User: What chemical problem does this site pose for a binder? The target is a family 2 glycosyl transferase from Roseobacteraceae, and the design is a 71-residue minibinder.

Target sequence: MKVGIVLGLHDSPLWITDQIRSIQDQSHTNWVMVIRDDGPKTETSALAQSSTQNDPRISYRCAEPAGFVVNFLMGLRDLPADCEAGAFSDQDDIWNRDKLARAVDALRDFGDRPALYCARRHVLTERGIVGDTLLYKRPPSFANALIENIAPGNTIVLNRAALDLARRTAPLASGVFAHDWWLYQLISGVGGTVIYDPEPVVQYRQHSQNILGAGEHGLTWLTNKLAVTKGLYRARIDQQTAALRAVYDRLTPENQTLLDCFCAARRAKGPLSRLRAMRRLPVRRQGTLSHLTFLTAVVCDYA

Starting binder: MTIIEKYIKALEEAAKDGYIKSEDFYKIGEKILKEAKTKEEKKEVIEAIIDLSFENDELAENGYYLFLKAL

Modelled complex:
Amino acid sequence: MKVGIVLGLHDSPLWITDQIRSIQDQSHTNWVMVIRDDGPKTETSALAQSSTQNDPRISYRCAEPAGFVVNFLMGLRDLPADCEAGAFSDQDDIWNRDKLARAVDALRDFGDRPALYCARRHVLTERGIVGDTLLYKRPPSFANALIENIAPGNTIVLNRAALDLARRTAPLASGVFAHDWWLYQLISGVGGTVIYDPEPVVQYRQHSQNILGAGEHGLTWLTNKLAVTKGLYRARIDQQTAALRAVYDRLTPENQTLLDCFCAARRAKGPLSRLRAMRRLPVRRQGTLSHLTFLTAVVCDYA
Amino acid sequence: MTIIEKYIKALEEAAKDGYIKSEDFYKIGEKILKEAKTKEEKKEVIEAIIDLSFENDELAENGYYLFLKAL
């Protein structure tokens, strides 16, 4: 299985070399990587470009600065046509040696059925590995994907059918909050299989710029956002559901109905009506207390 | 400073390596709710607590308790 990797580059000179080396050290060697640089030309750009001289599997290109979501989703279209799987890489993590091998093994035997592999991660800090991310115990589902992402982007591997679908729909998804959350919604929504591997496969680097959130945004960015914007979670659901509506005809009939009912429940007038409408749906967060927080947000009109 | 700016500053001061333990998140939210003087300020803090609760799963487990304490 030839795996195409999209590495989204946005100025991280301290860690890019370690990230690239961890990909080069994979036990599964049949991969290619496109480094998609949407930032200004910097030392990071030069370090990334030097890797192309030493490994023919690595290519580099500049991209229009349109945000990391667009960079990753449109980057799938930059992968060679003979890629049998698609994956994403951040610029600042360390992949475990068997990360690709685990994904390839799990994605075997799906044929033309779309499948998405994702996994748990180690938490890496300046003090080393300090633990693992939360273990999800409930099965992946579209009902869960409507309100929660369990598929970290740096662990995602799409089989050929899922990769082709993600490529075709990428122009319709430019407005989503998060590309990984989108892919979880998309693949589960079309009746594909989502595989969650409880074994950690990535050392996810935690630093001040990415606390309290996914990706490369830090606490300061998030706290500045809170100072000027209300209803962040509700707005994120709006962004994701707008893209789901753009691909509505691709959803299974059951998931079309669930999306319609979910959007109607969110718009119900009055807190008791919203709660009653939402509780009739199979929409569910992984954790019980997390789900109670979601229902509280529904009552308060913040979901 | 607004009540939200006080909340944000308290979160930044409690962060270690850009990480806040759920216990500290809960304690800071409760403290800031007690410092809120008007219904409008309390509402702003509750909204921020709910929004921040969805940034990761550990924080989401605690948002419910803070909402109940604000009632």

Expert: The site mixes leucine-rich helices with loops, charged side chains and exposed backbone. A binder has to cover the greasy surfaces while giving partners to the polar groups it takes out of water. All structures and binding effects here are computed, and only experiments could confirm them.

Each trial starts from the parent, the best design so far. Every residue mentioned with a number above 71 is the target's, and the rest are the binder's.

User: What happens with Glu47→Asp and Phe54→Tyr together?

Expert: Both sit in binder helix 3. Glu47 hydrogen-bonds to target Tyr302, while Phe54 nestles among Tyr233, Arg285, Thr293, Phe294 and Ala297. The pair is predicted to be neutral, so the parent stays. Asp47 touches Gly231 and Tyr302 without that hydrogen bond, and Tyr54 bonds to the backbone of Ser290 and Phe294 as the binder shifts. Gains and losses may cancel.

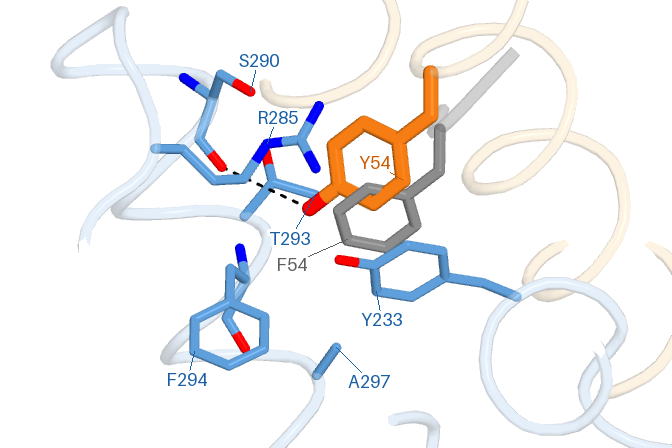
Phe54→Tyr, with the old side chain gray, the new one orange, and target residues including Tyr233, Ser290 and Phe294 blue. Dashes in these pictures mark polar contacts in a single prediction; the description keeps to bonds found in a majority of the models.

User: And Tyr64→Leu?

Expert: Tyr64, in helix 4, lies against target Leu292 and Thr293, with a backbone hydrogen bond to the latter. The swap is predicted to improve binding greatly, and this becomes the parent. Leu64 keeps both neighbours but loses the bond, and the binder repositions, bringing its Tyr19 to target Gln206. A smaller aliphatic side chain may let the helix settle better, though the contacts hardly explain so large a gain.

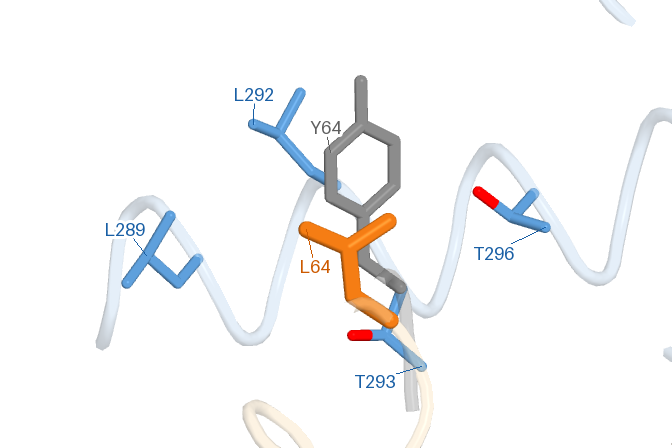
Tyr64→Leu beside target Leu289, Leu292, Thr293 and Thr296.

User: How does Asn56→Tyr fare?

Expert: Asn56, in the loop before helix 4, has no lasting target contact. The variant is expected to be a much weaker binder and is dropped. Tyr56 reaches target Ile211, Leu212 and Gly213 and bonds to the Leu212 backbone, but binder Tyr19 leaves Gln206 and Leu64 leaves Thr293. Accommodating the ring may disturb the fit elsewhere.

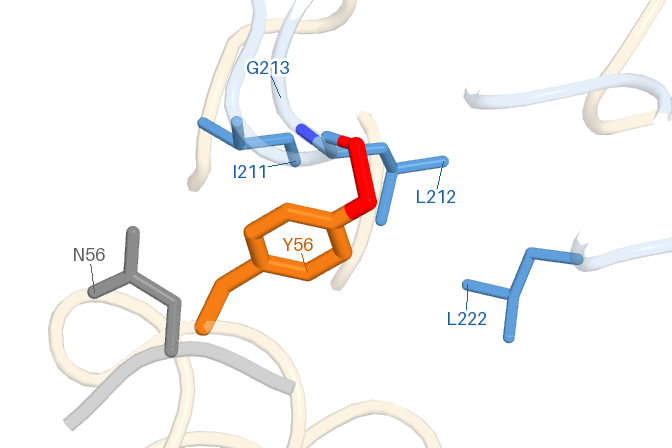
Asn56→Tyr with target Ile211, Leu212, Gly213 and Leu222.

User: What about Ser53→Ala?

Expert: Ser53, in helix 3, only grazes target Thr293. Removing its hydroxyl is predicted to be very harmful, so serine stays. Ala53 makes no persistent target contact, and Tyr19 again loses Gln206. The hydroxyl might support the binder's local shape, but the contacts leave the cause unclear.

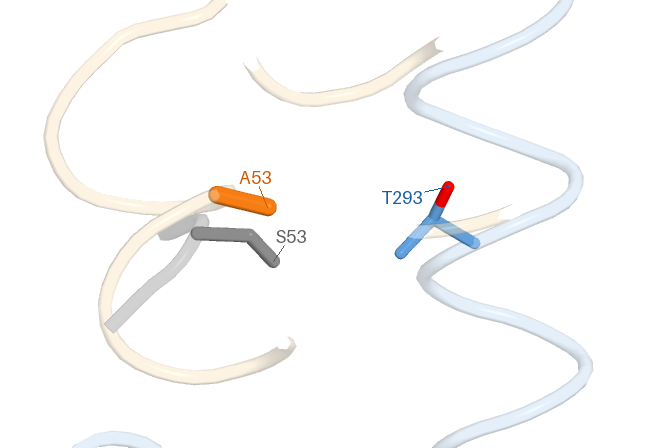
Ser53→Ala near target Thr293.

User: What does Phe67→Ile do?

Expert: Phe67, in helix 4, rests on target Thr296 and Cys300. This swap is predicted to impair binding and is not kept. Ile67 only brushes Thr293 and Thr296, which suggests that the shorter, branched side chain cannot span the gap the ring fills.

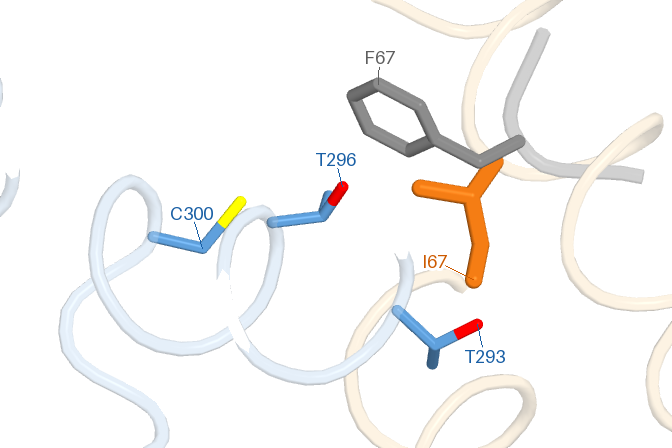
Phe67→Ile with target Thr293, Thr296 and Cys300.

User: And Asp17→Pro?

Expert: Asp17, in the loop after helix 1, skims target Gln206, His207 and Ser208. Proline is predicted to be strongly deleterious, and the parent stands. Pro17 has no regular target partner, and Leu64 loses Thr293. Proline restricts the backbone and removes its amide hydrogen, so it may bend this loop unfavorably.

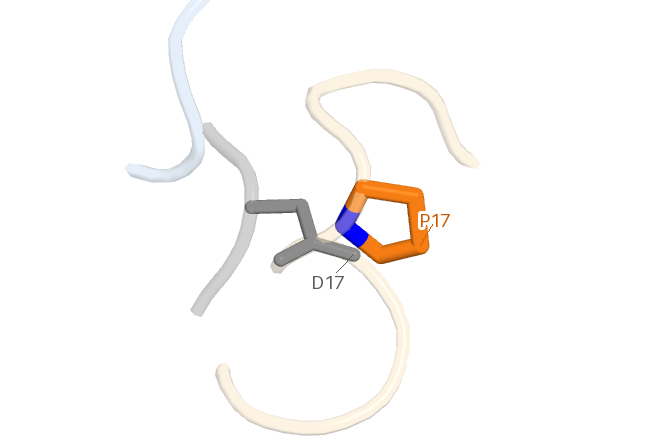
Asp17→Pro, with no target residue near enough to be drawn.

User: What comes of Ile8→Leu?

Expert: Ile8, in helix 1, meets target Leu222 and Leu226. The swap is predicted to be harmless but brings no gain, so isoleucine remains. Leu8 holds no consistent target contact, which suggests that those contacts contribute little in this parent.

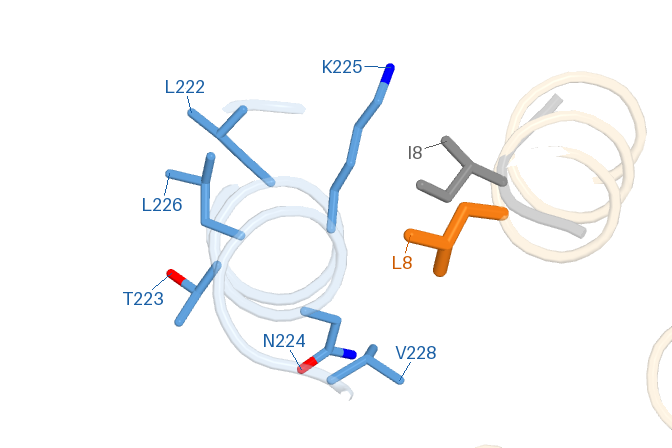
Ile8→Leu opposite target residues including Leu222, Thr223 and Leu226.

User: And Ile8→Phe at the same position?

Expert: The starting point is again isoleucine against Leu222 and Leu226. Phenylalanine is predicted to impair binding severely and is discarded. The ring touches both leucines, plus target Lys225 and Thr229. Since leucine is tolerated with less contact, the likely trouble is bulk or shape: a rigid ring may wedge between the helices.

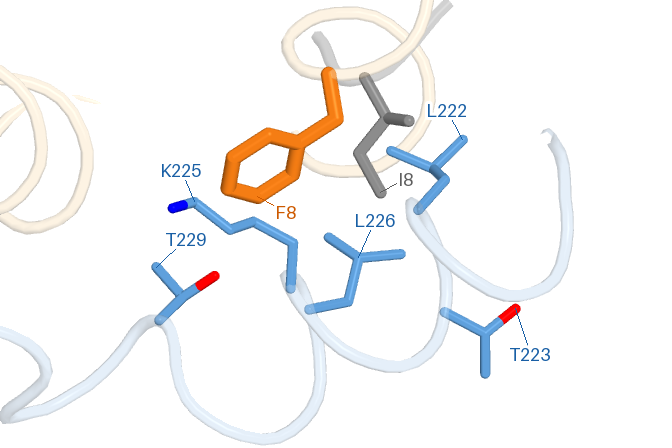
Ile8→Phe with target Leu222, Thr223, Lys225, Leu226 and Thr229.

User: What about combining Lys43→Arg and Ile50→Phe?

Expert: Both are in helix 3, where Ile50 leans on target Tyr302 and Lys43 just reaches it. Together they are predicted to be beneficial, and both enter the parent. In a shifted pose, Arg43 touches Tyr302, makes a backbone hydrogen bond to it, and bonds to the Cys300 backbone. Phe50 spreads across Thr293, Thr296, Ala297 and Tyr302, while binder Tyr19 gains His207 and Ile211. Broader coverage and added hydrogen bonding could both help, but this trial cannot separate them.

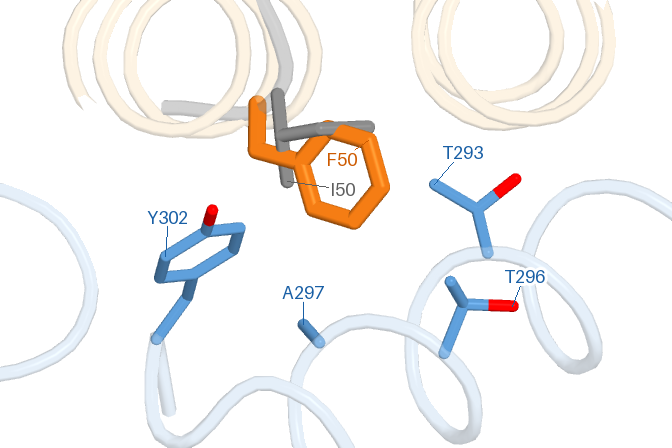
Ile50→Phe with target Thr293, Thr296, Ala297 and Tyr302.

User: How does Leu52→Tyr turn out?

Expert: Leu52, in helix 3, sits among target Leu212, Leu222 and Leu226. This design is expected to be a weaker binder, so leucine is retained. The binder moves, and Tyr52 is left with a glancing contact to Trp221. The leucine cluster probably suits a compact hydrocarbon better than a long ring with a polar tip.

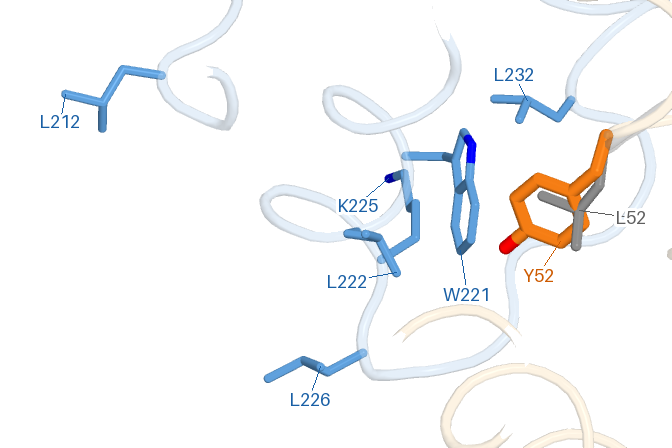
Leu52→Tyr amid target residues including Leu212, Trp221, Leu222 and Leu226.

User: And Ile4→Phe?

Expert: Ile4, in helix 1, has only marginal contact with target Leu226. The swap is predicted to be very harmful and is left behind. Phe4 lies against Leu226 and Ala227, but Tyr19 loses target His207, Gly213 and Ala214. Extra bulk on helix 1 may lever the binder away from that target loop.

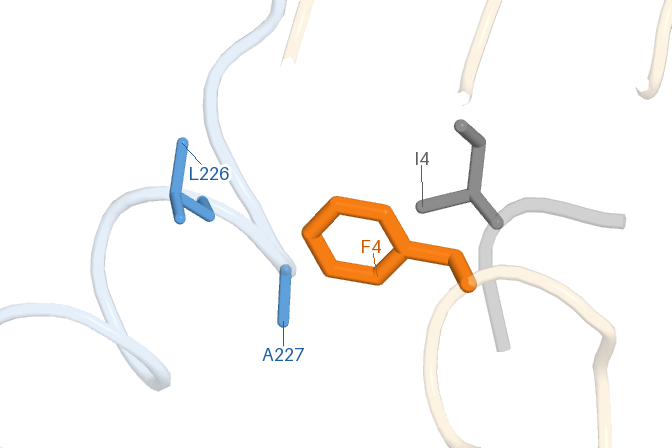
Ile4→Phe beside target Leu226 and Ala227.

User: What happens with Ile20→Leu plus Glu55→Met?

Expert: Loop residue Ile20 touches target Leu212 and Leu219 and pairs backbone to backbone with Leu212. Glu55, in helix 3, touches Leu212 and Leu222 and forms a salt bridge with Arg236. The combination is predicted to be deleterious, so neither is kept. Leu20 contacts Ile211 and Leu212 without the backbone bond, and uncharged Met55 meets Phe177 and Arg236 without the bridge. Either lost polar interaction could be responsible.

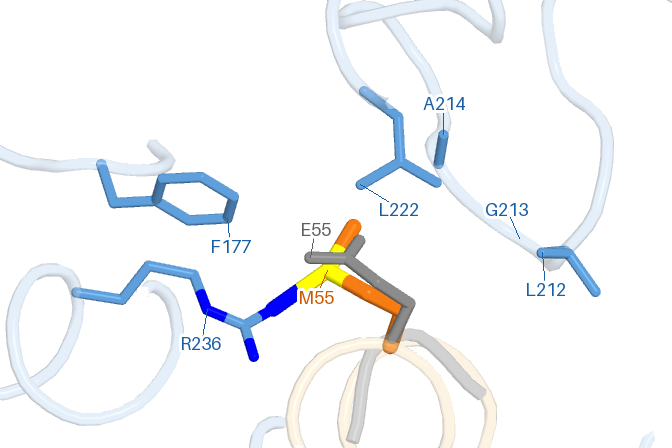
Glu55→Met with target residues including Phe177, Leu212, Leu222 and Arg236.

User: What does Ile46→Leu do?

Expert: Ile46, in helix 3, sits against target Tyr302. Leucine is predicted to be helpful and joins the parent. Leu46 touches the same tyrosine, while binder Glu44 and Ala48 lose their packing against Lys230 and Leu226, respectively. The contacts do not explain the gain, although leucine's greater preference for helices may contribute.

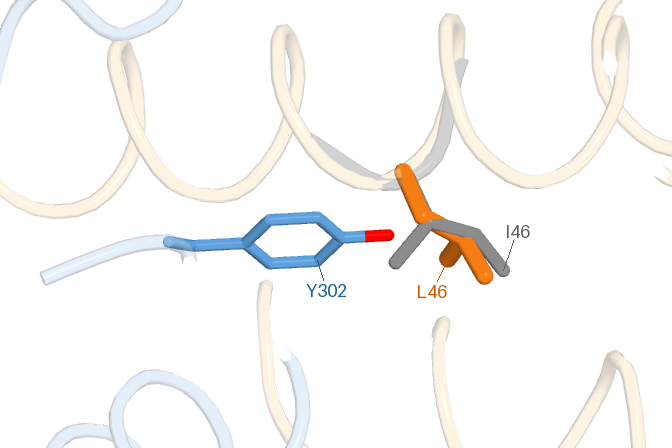
Ile46→Leu beside target Tyr302.

User: What about Asn56→Tyr together with Asp57→Pro?

Expert: In this parent, Asn56 hydrogen-bonds to the backbone of target Ile211. Asp57, at the start of helix 4, touches Leu134 and forms a salt bridge with Arg285, but lies near the like-charged Glu148. The pair is predicted to be neutral, leaving the parent unchanged. Tyr56 contacts Ile211, Gly215 and Leu222 and bonds to the backbone of His217 and Gly218, while Pro57 meets Ala214. Proline removes both an attraction and a repulsion, and may redirect the tyrosine. The parent has also changed since Asn56→Tyr alone, so the milder result cannot be credited to proline.

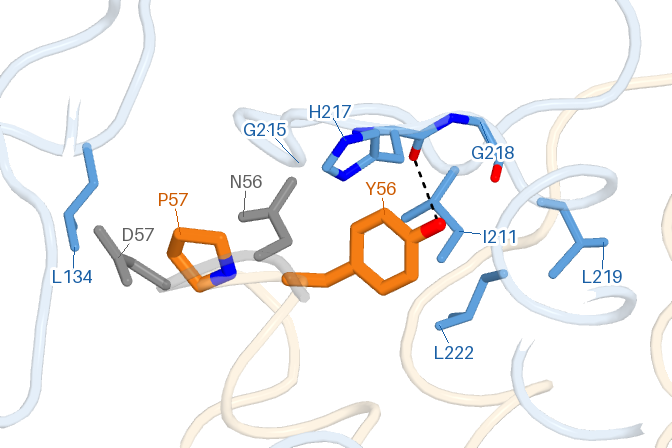
Asn56→Tyr and Asp57→Pro with target residues including Leu134, Ile211, His217 and Leu222.

User: And Ala60→Ser?

Expert: Ala60, in helix 4, lies against target Ser290 and makes a backbone hydrogen bond to Thr293. Serine is predicted to impair binding greatly and is not adopted. The variant cannot be placed reliably on the target, so its contacts are unknown. One possibility is that a snug spot has no room or partner for a hydroxyl.

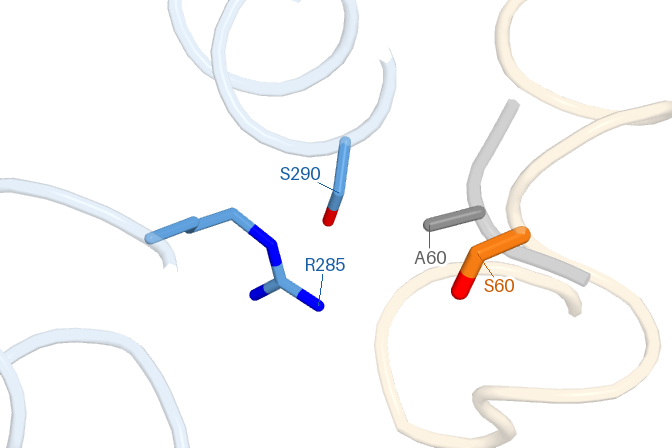
Ala60→Ser laid onto the parent's pose, with target Arg285 and Ser290.

User: Which design is best overall?

Expert: It carries Lys43→Arg, Ile46→Leu, Ile50→Phe and Tyr64→Leu. It is expected to be a much stronger binder than the starting design, and its interface is predicted with confidence.

Final binder: MTIIEKYIKALEEAAKDGYIKSEDFYKIGEKILKEAKTKEEKREVLEAIFDLSFENDELAENGLYLFLKAL

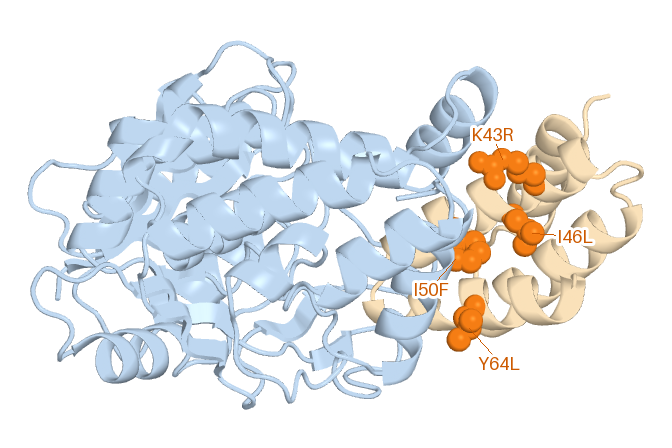
The whole final complex, with the target pale blue, the binder pale orange and the side chains that differ from the start as orange spheres.

User: So what does this target want from a binder?

Expert: The predictions favor a hydrophobic face centred on helix 3 and edged with polar anchors. Aromatic Phe50 and Phe54 cover the target helix around Thr293 and Ala297, Leu52 fits the leucine cluster, and Arg43 and Leu46 meet Tyr302. The benefit of Arg43 and Phe50 is seen only as a pair. On helix 4, the preference is for alanine at 60, leucine over tyrosine at 64, and phenylalanine over isoleucine at 67.

In the modelled complex, Glu44, Glu47, Glu55 and Asp57 pair with target Lys230, Arg234, Arg236 and Arg285, respectively. Asp51 bonds to target backbone, as do the backbones of Ile20 and Ser22. No trial isolates these polar anchors.

The predictions disfavor phenylalanine at 4 or 8, tyrosine at 52 or on its own at 56, proline at 17, alanine at 53, serine at 60, and Ile20→Leu combined with Glu55→Met. Several large rings gain local contacts while predicted binding falls, so the favored side chain is one that fills its place and leaves the rest of the interface well seated.